Scientist: The target is a bacterial DUF5655 domain-containing protein: MNNPNVDEFLSSLKTFLKNYLTQYKIDFLIKTPKSLKANIHLNEKFFIAVRYNARNGRMDFSLIQDNKRIFGYDNLKEWHYHPYKNPSEHISCDKPSTDKILYEIKKVFEAAK

The starting antibody Fv, with its heavy (HC) and light (LC) chains each numbered sequentially, is: VH: QVQLQESGPGLVKPSETLSLTCTVSGFSVRGYPLHWVRQAPGKGLEWLGVILPSGITVYNTPFTSRLTISVDTSKNQFSLKLSSVTAADTAVYYCAREDIGYFDHWGQGTLVTVSS VL: EIVLTQSPDFQSVTPKEKVTITCRASQSVIKLLHWYQQKPDQSPKLLIKHVSTLHSGIPSRFSGSGSGTDFTLTINSLEAEDAATYYCQQGYGNEFTFGQGTKLEIK

Colleague: Every structure and mutation effect here is inferred from computational predictions, not measured.

Scientist: Would you keep or drop a candidate with HC E98Y and LC G91H?

Colleague: Drop it; predicted binding suffers badly. In the parent sequence, HC Glu98 and the backbone of LC Gly91 both hydrogen-bond to target Tyr103. The candidate has no reliable placement on the target. Two new rings may crowd that tyrosine, though neither can be blamed individually.

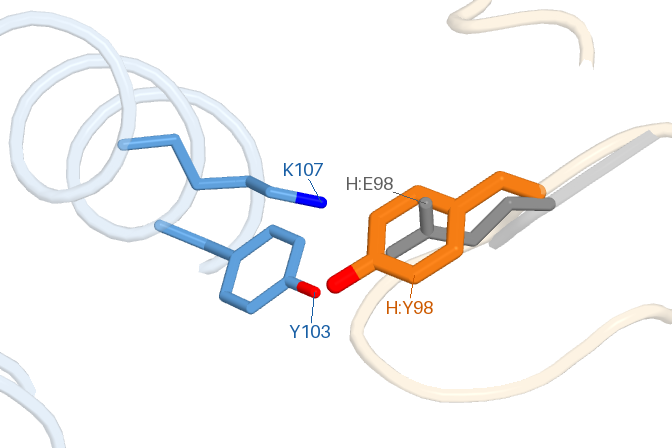
HC E98Y overlaid on the parent's pose, with the old side chain gray, the new one orange, and target Tyr103 and Lys107 blue. Only one of the repeated predictions is pictured each time, with dashes for its possible hydrogen bonds; the text follows the consensus of the predictions, so the two can differ.

Scientist: How would you categorise HC P53R?

Colleague: Affinity-neutral in the prediction, so it isn't adopted. HC Pro53 rests against target Tyr81 and Glu104, whereas arginine meets target Asn19 and Tyr20 with the antibody docked differently. That tells us little about how arginine would suit the original site.

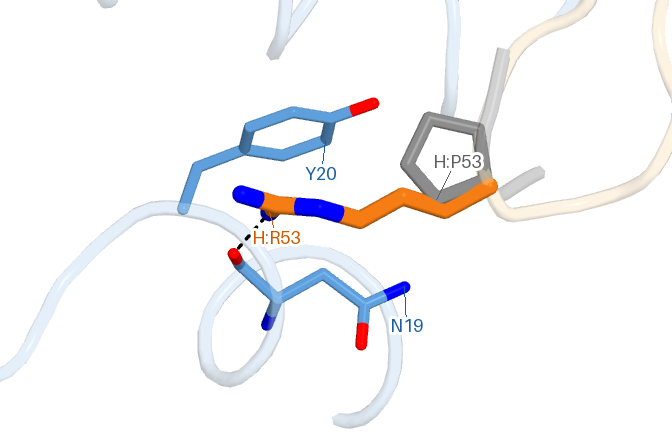
HC P53R near target Asn19 and Tyr20, with the parent overlaid on the new pose.

Scientist: Would HC R30Q with HC G101M make a stronger or weaker binder?

Colleague: Much weaker, as modelled. HC Arg30 hydrogen-bonds to target Tyr81 and leans on target Ile91, while the HC Gly101 backbone bonds to target Tyr103. No convincing complex forms after the two mutations, so I can't separate their effects.

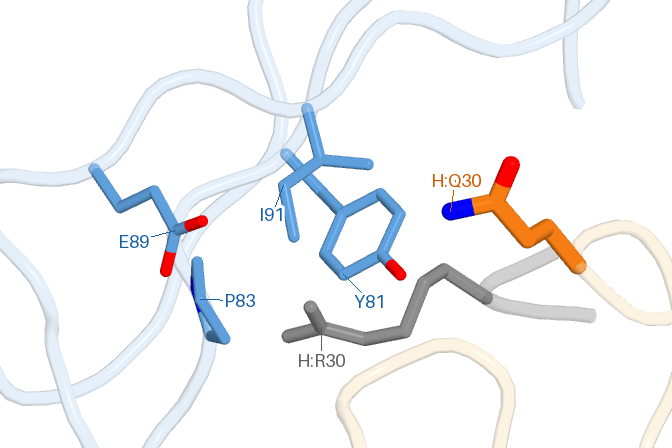
HC R30Q with target Tyr81, Pro83, Glu89 and Ile91.

Scientist: Do HC G31F and HC E98H leave affinity intact?

Colleague: No, predicted affinity drops sharply. The HC Gly31 backbone normally bonds to target Lys100, and HC Glu98 to target Tyr103. The candidate's docking is too uncertain to assign new contacts; perhaps one or both rings are too bulky.

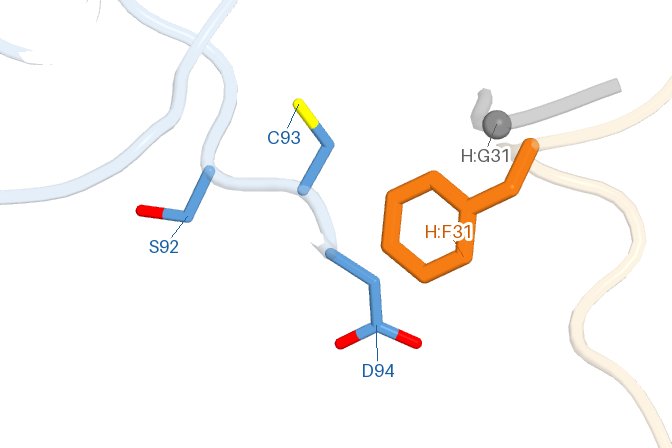
HC G31F with target Ser92, Cys93 and Asp94.

Scientist: Does the antibody attach better after HC R30K?

Colleague: No, it's expected to attach about as before, and the parent sequence stays. Lysine retains the backbone bond to target Tyr81 and the contact with target Ile91. Arginine's additional hydrogen bond to that tyrosine disappears, suggesting it contributes little.

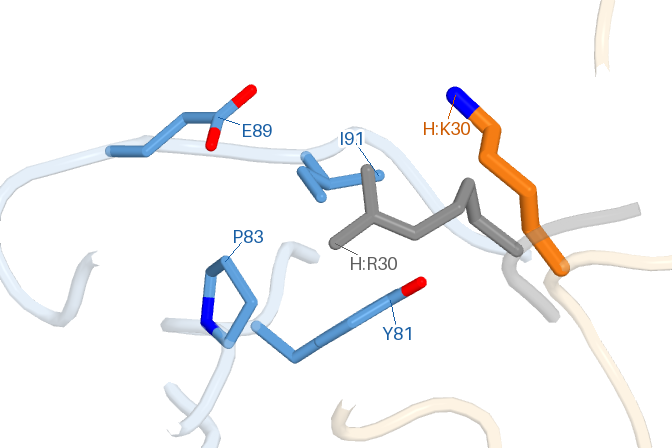
HC R30K with target Tyr81, Pro83, Glu89 and Ile91.

Scientist: Is HC S54G likely to hurt the interaction?

Colleague: No, computed binding stays about level, although the antibody shifts. HC Ser54 touches target Phe71 and pairs backbones with target Tyr84; glycine instead bonds to target Asp99. HC Ile56 also loses target Ala111, and HC Gly101 loses its bond to target Tyr103. With no net gain, serine stays.

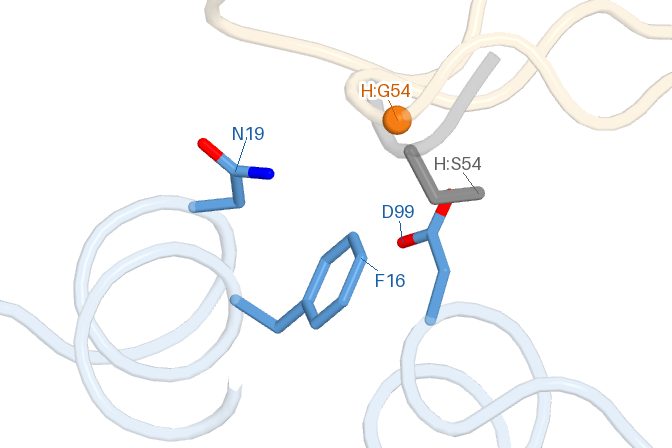
HC S54G near target Phe16, Asn19 and Asp99, with the parent overlaid on the new pose.

Scientist: Would you keep or drop HC I100K with LC Y92F?

Colleague: Keep it as the new parent sequence; predicted binding improves. HC Ile100 lies against target Asp99, Lys100 and Tyr103, while its lysine replacement lies against target Tyr20 and Tyr103. LC Phe92 preserves the backbone bond to target Lys106 and adds contact with target Thr22, and LC Ile30 gains target Leu21 and Thr22. This extra packing may outweigh the contacts HC Arg30 and Pro53 lose with target Tyr81, but the credit belongs to the pair.

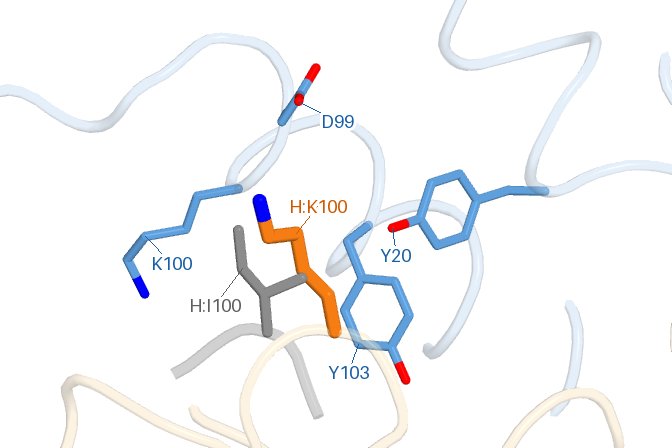
HC I100K with target Tyr20, Asp99, Lys100 and Tyr103.

Scientist: How would you categorise HC P53L with LC G93Y?

Colleague: Affinity-enhancing, by prediction, so both join the parent sequence. HC Leu53 keeps proline's backbone bond to target Tyr81 and contact with target Glu104, and also packs against that tyrosine, a natural partner for a hydrophobic side chain. LC Gly93 only grazes target Lys107, whereas LC Tyr93 bonds to it through the backbone. HC Arg30 regains its backbone bond too, though some packing at target Tyr20 and Leu21 goes. Either mutation could drive the gain.

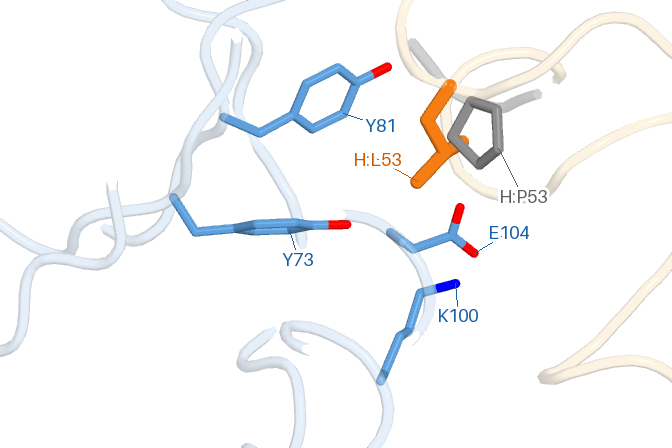
HC P53L with target Tyr73, Tyr81, Lys100 and Glu104.

Scientist: Is HC G101L a stronger or weaker candidate?

Colleague: Neither; it's modelled as equivalent, so glycine stays. Leucine trades the backbone hydrogen bond to target Tyr103 for packing against it. HC Glu98 leaves that tyrosine for a salt bridge with target Lys107, but approaches the like-charged target Glu104. The gains and losses may cancel.

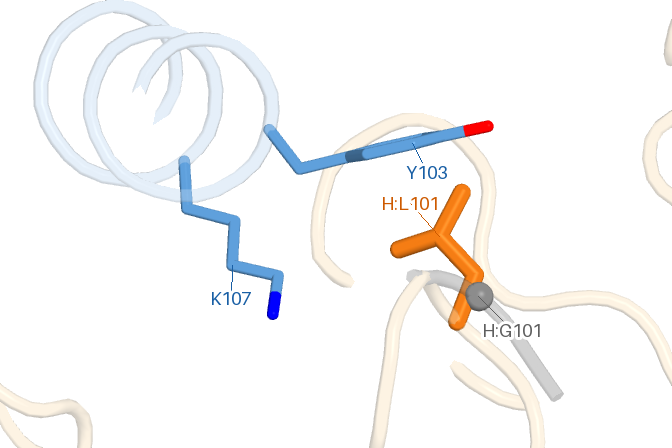
HC G101L with target Tyr103 and Lys107.

Scientist: Does HC K100Q leave affinity intact?

Colleague: Yes, predicted affinity holds, with no gain to carry forward. HC Lys100 now touches target Asp99, Lys100 and Tyr103, forming a salt bridge with the aspartate. Glutamine retains only the contact with target Lys100. That bridge seems dispensable, or a new one between HC Glu98 and target Lys107 compensates.

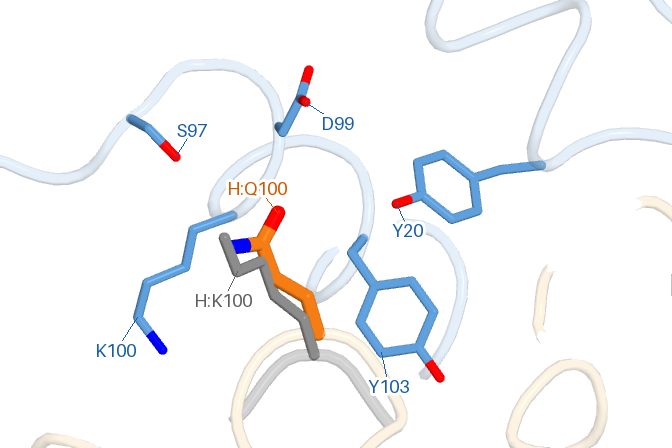
HC K100Q with target Tyr20, Asp99, Lys100 and Tyr103.

Scientist: After HC L53Y, does the antibody attach better?

Colleague: No, it's predicted to attach less well. Tyrosine keeps leucine's contacts, hydrogen-bonds to target Tyr73 and reaches target Lys100. However, HC Arg30 loses its backbone bond to target Tyr81 and its packing with target Ile91, and HC Pro33 loses target Glu104. The larger ring may gain contacts at its neighbours' expense.

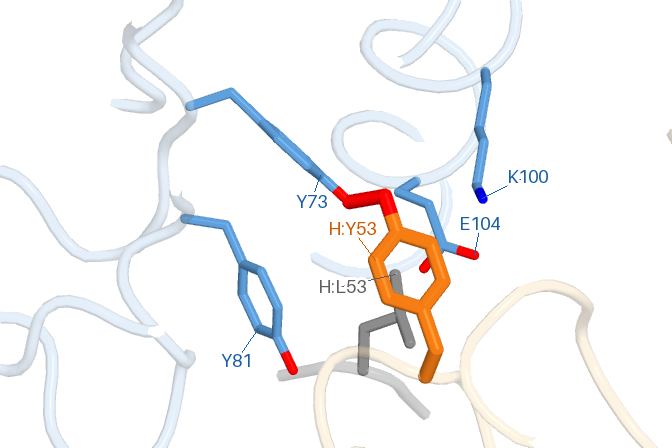
HC L53Y with target Tyr73, Tyr81, Lys100 and Glu104.

Scientist: Would HC S54A hurt the interaction?

Colleague: No, modelled binding is much the same, and the parent sequence stands. Alanine still nestles against target Phe71 and Tyr84 and pairs backbones with the latter, though a backbone bond to target Lys85 goes. The serine hydroxyl appears unnecessary.

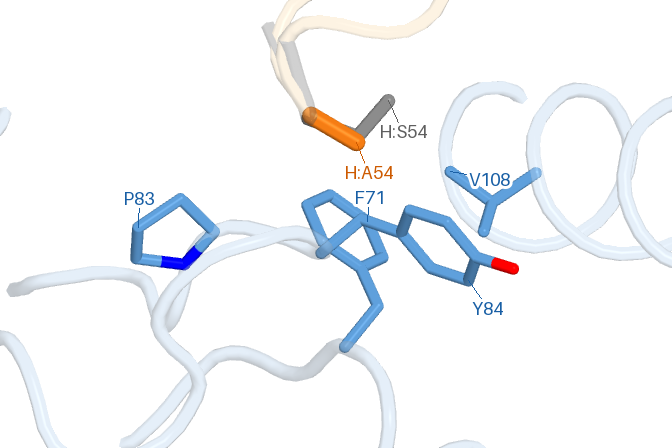
HC S54A with target Phe71, Pro83, Tyr84 and Val108.

Scientist: Keep or drop HC R30K combined with LC N94D?

Colleague: Drop it; predicted binding suffers greatly. HC Lys30 preserves arginine's contacts. LC Asn94, however, packs against target Lys107 and hydrogen-bonds to it, including to its backbone, while aspartate merely brushes target Lys107 and Glu110. Since HC R30K alone is neutral in the starting sequence, LC N94D is the likelier cause, possibly through repulsion from that glutamate.

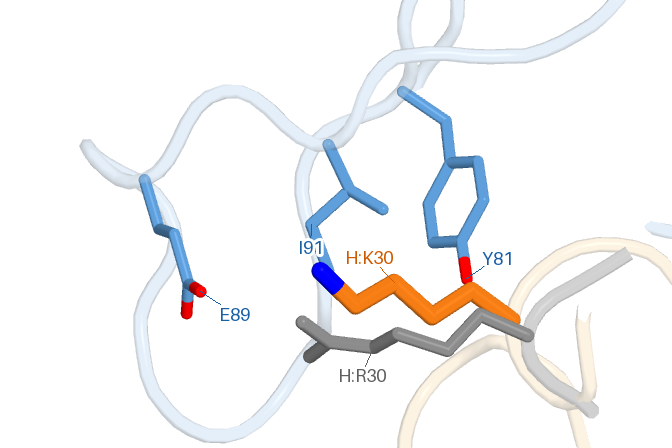
HC R30K with target Tyr81, Glu89 and Ile91.

Scientist: Which category fits HC S54A with LC F96L?

Colleague: Affinity-neutral, as computed, so neither is adopted. HC Ala54 keeps serine's packing with target Phe71 and Tyr84, adds target Val108 and again loses the bond to target Lys85. LC Phe96 is only marginally in contact with target Tyr103 and Lys107, and leucine just skims the latter, so there may be little to lose.

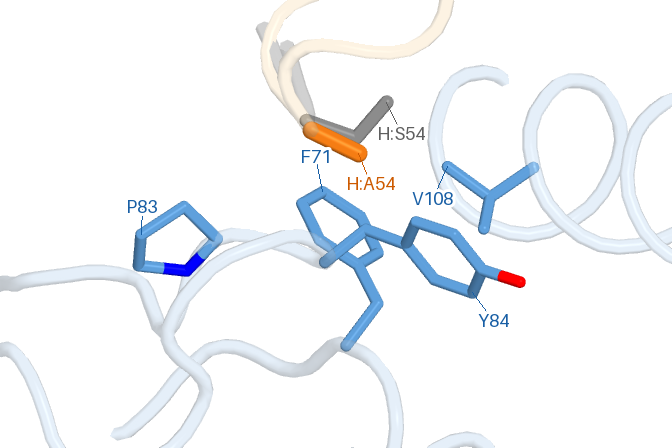
HC S54A with target Phe71, Pro83, Tyr84 and Val108.

Scientist: Would HC I56V be stronger or weaker?

Colleague: Weaker, the prediction suggests. HC Ile56 spans target Tyr84 and Ala111, but valine reaches only the tyrosine. Being one carbon smaller, it probably leaves this hydrophobic patch underfilled.

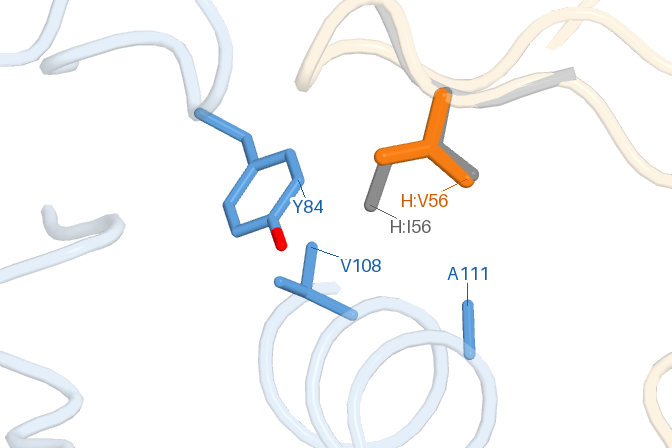
HC I56V with target Tyr84, Val108 and Ala111.

Scientist: Is affinity intact with HC E98R and LC F96R?

Colleague: No, expected affinity falls steeply. The parent sequence has HC Glu98 bonded to target Tyr103 and LC Phe96 near target Lys107, while the candidate finds no dependable binding position. Two long, positive side chains near that lysine could cause repulsion or crowding.

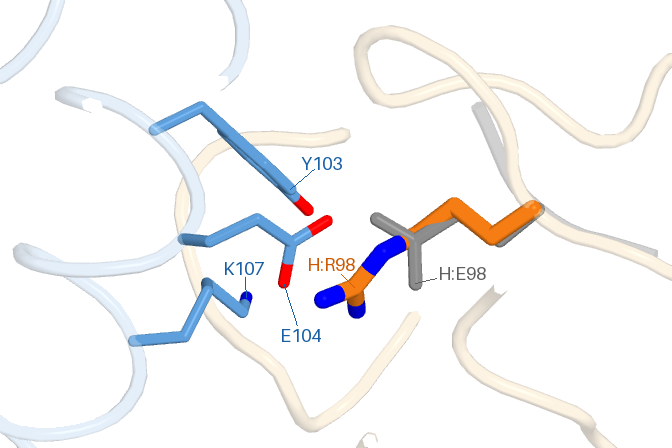
HC E98R overlaid on the parent's pose, with target Tyr103, Glu104 and Lys107.

Scientist: Does HC E98D make the antibody attach better?

Colleague: Yes, it's predicted to attach better, and it becomes the parent sequence. Aspartate keeps glutamate's hydrogen bond and packing with target Tyr103. Elsewhere, target Lys107 gains a backbone bond from LC Phe92 and packing from LC Phe96, while losing one bond from LC Asn94. The salt bridge from HC Lys100 to target Asp99 also goes. The shorter acid may let the light chain settle more favorably.

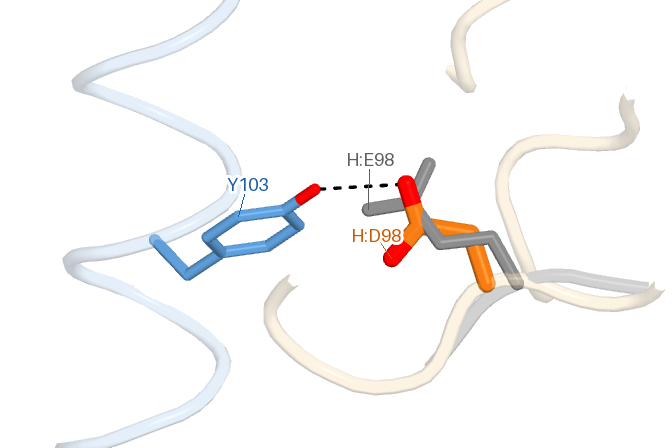
HC E98D with target Tyr103.

Scientist: Is LC H55Q likely to hurt binding?

Colleague: No, predicted binding stays about the same, so histidine remains. Neither residue makes lasting contact with the target. HC Leu53 picks up target Phe71, without evident benefit.

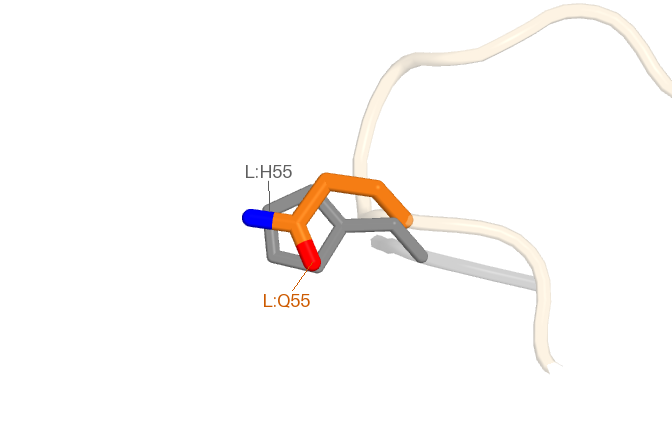
LC H55Q, with no target residue close enough to draw.

Scientist: Which design comes out best overall?

Colleague: The one carrying HC P53L, E98D and I100K with LC Y92F and G93Y. It's predicted to bind far better than the start, with a confidently modelled interface. Its sequence is: VH: QVQLQESGPGLVKPSETLSLTCTVSGFSVRGYPLHWVRQAPGKGLEWLGVILLSGITVYNTPFTSRLTISVDTSKNQFSLKLSSVTAADTAVYYCARDDKGYFDHWGQGTLVTVSS VL: EIVLTQSPDFQSVTPKEKVTITCRASQSVIKLLHWYQQKPDQSPKLLIKHVSTLHSGIPSRFSGSGSGTDFTLTINSLEAEDAATYYCQQGFYNEFTFGQGTKLEIK

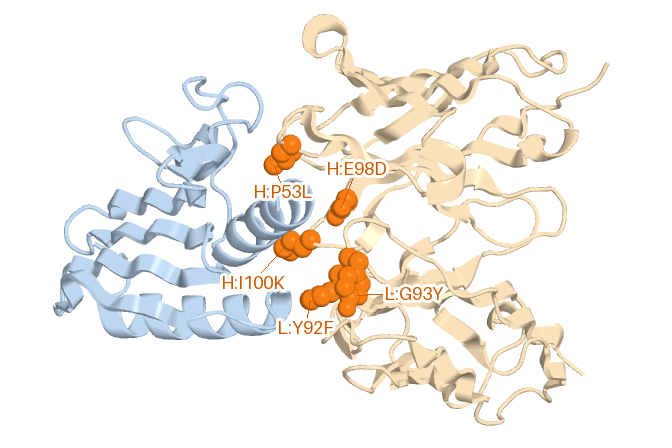
The final complex, with the target pale blue, the antibody pale orange and the mutated side chains as orange spheres.

Scientist: What does this target want from a binder?

Colleague: The predictions favor a close fit around target Tyr103 and Lys107, a helical turn apart. The tyrosine is best served by a short acid, HC Asp98, with a backbone bond from HC Gly101. The lysine takes backbone bonds from LC Gly91, Phe92 and Tyr93, supported by the neutral amide of LC Asn94. The two aromatics are favored, though each arrives alongside another mutation.

Around target Tyr81 and Tyr84, the predictions favor well-sized hydrophobic residues: leucine over tyrosine at HC 53 and isoleucine over valine at HC 56. Between them, a small serine or alanine at HC 54 preserves the pose. HC 30 appears to accept arginine or lysine, and HC 100 lysine or glutamine.

They disfavor the pairs that put a ring or arginine at HC 98, the pairing of HC Gln30 with HC Met101, and probably an acid at LC 94. They also caution against adding bulk that wins local contacts while costing its neighbours theirs.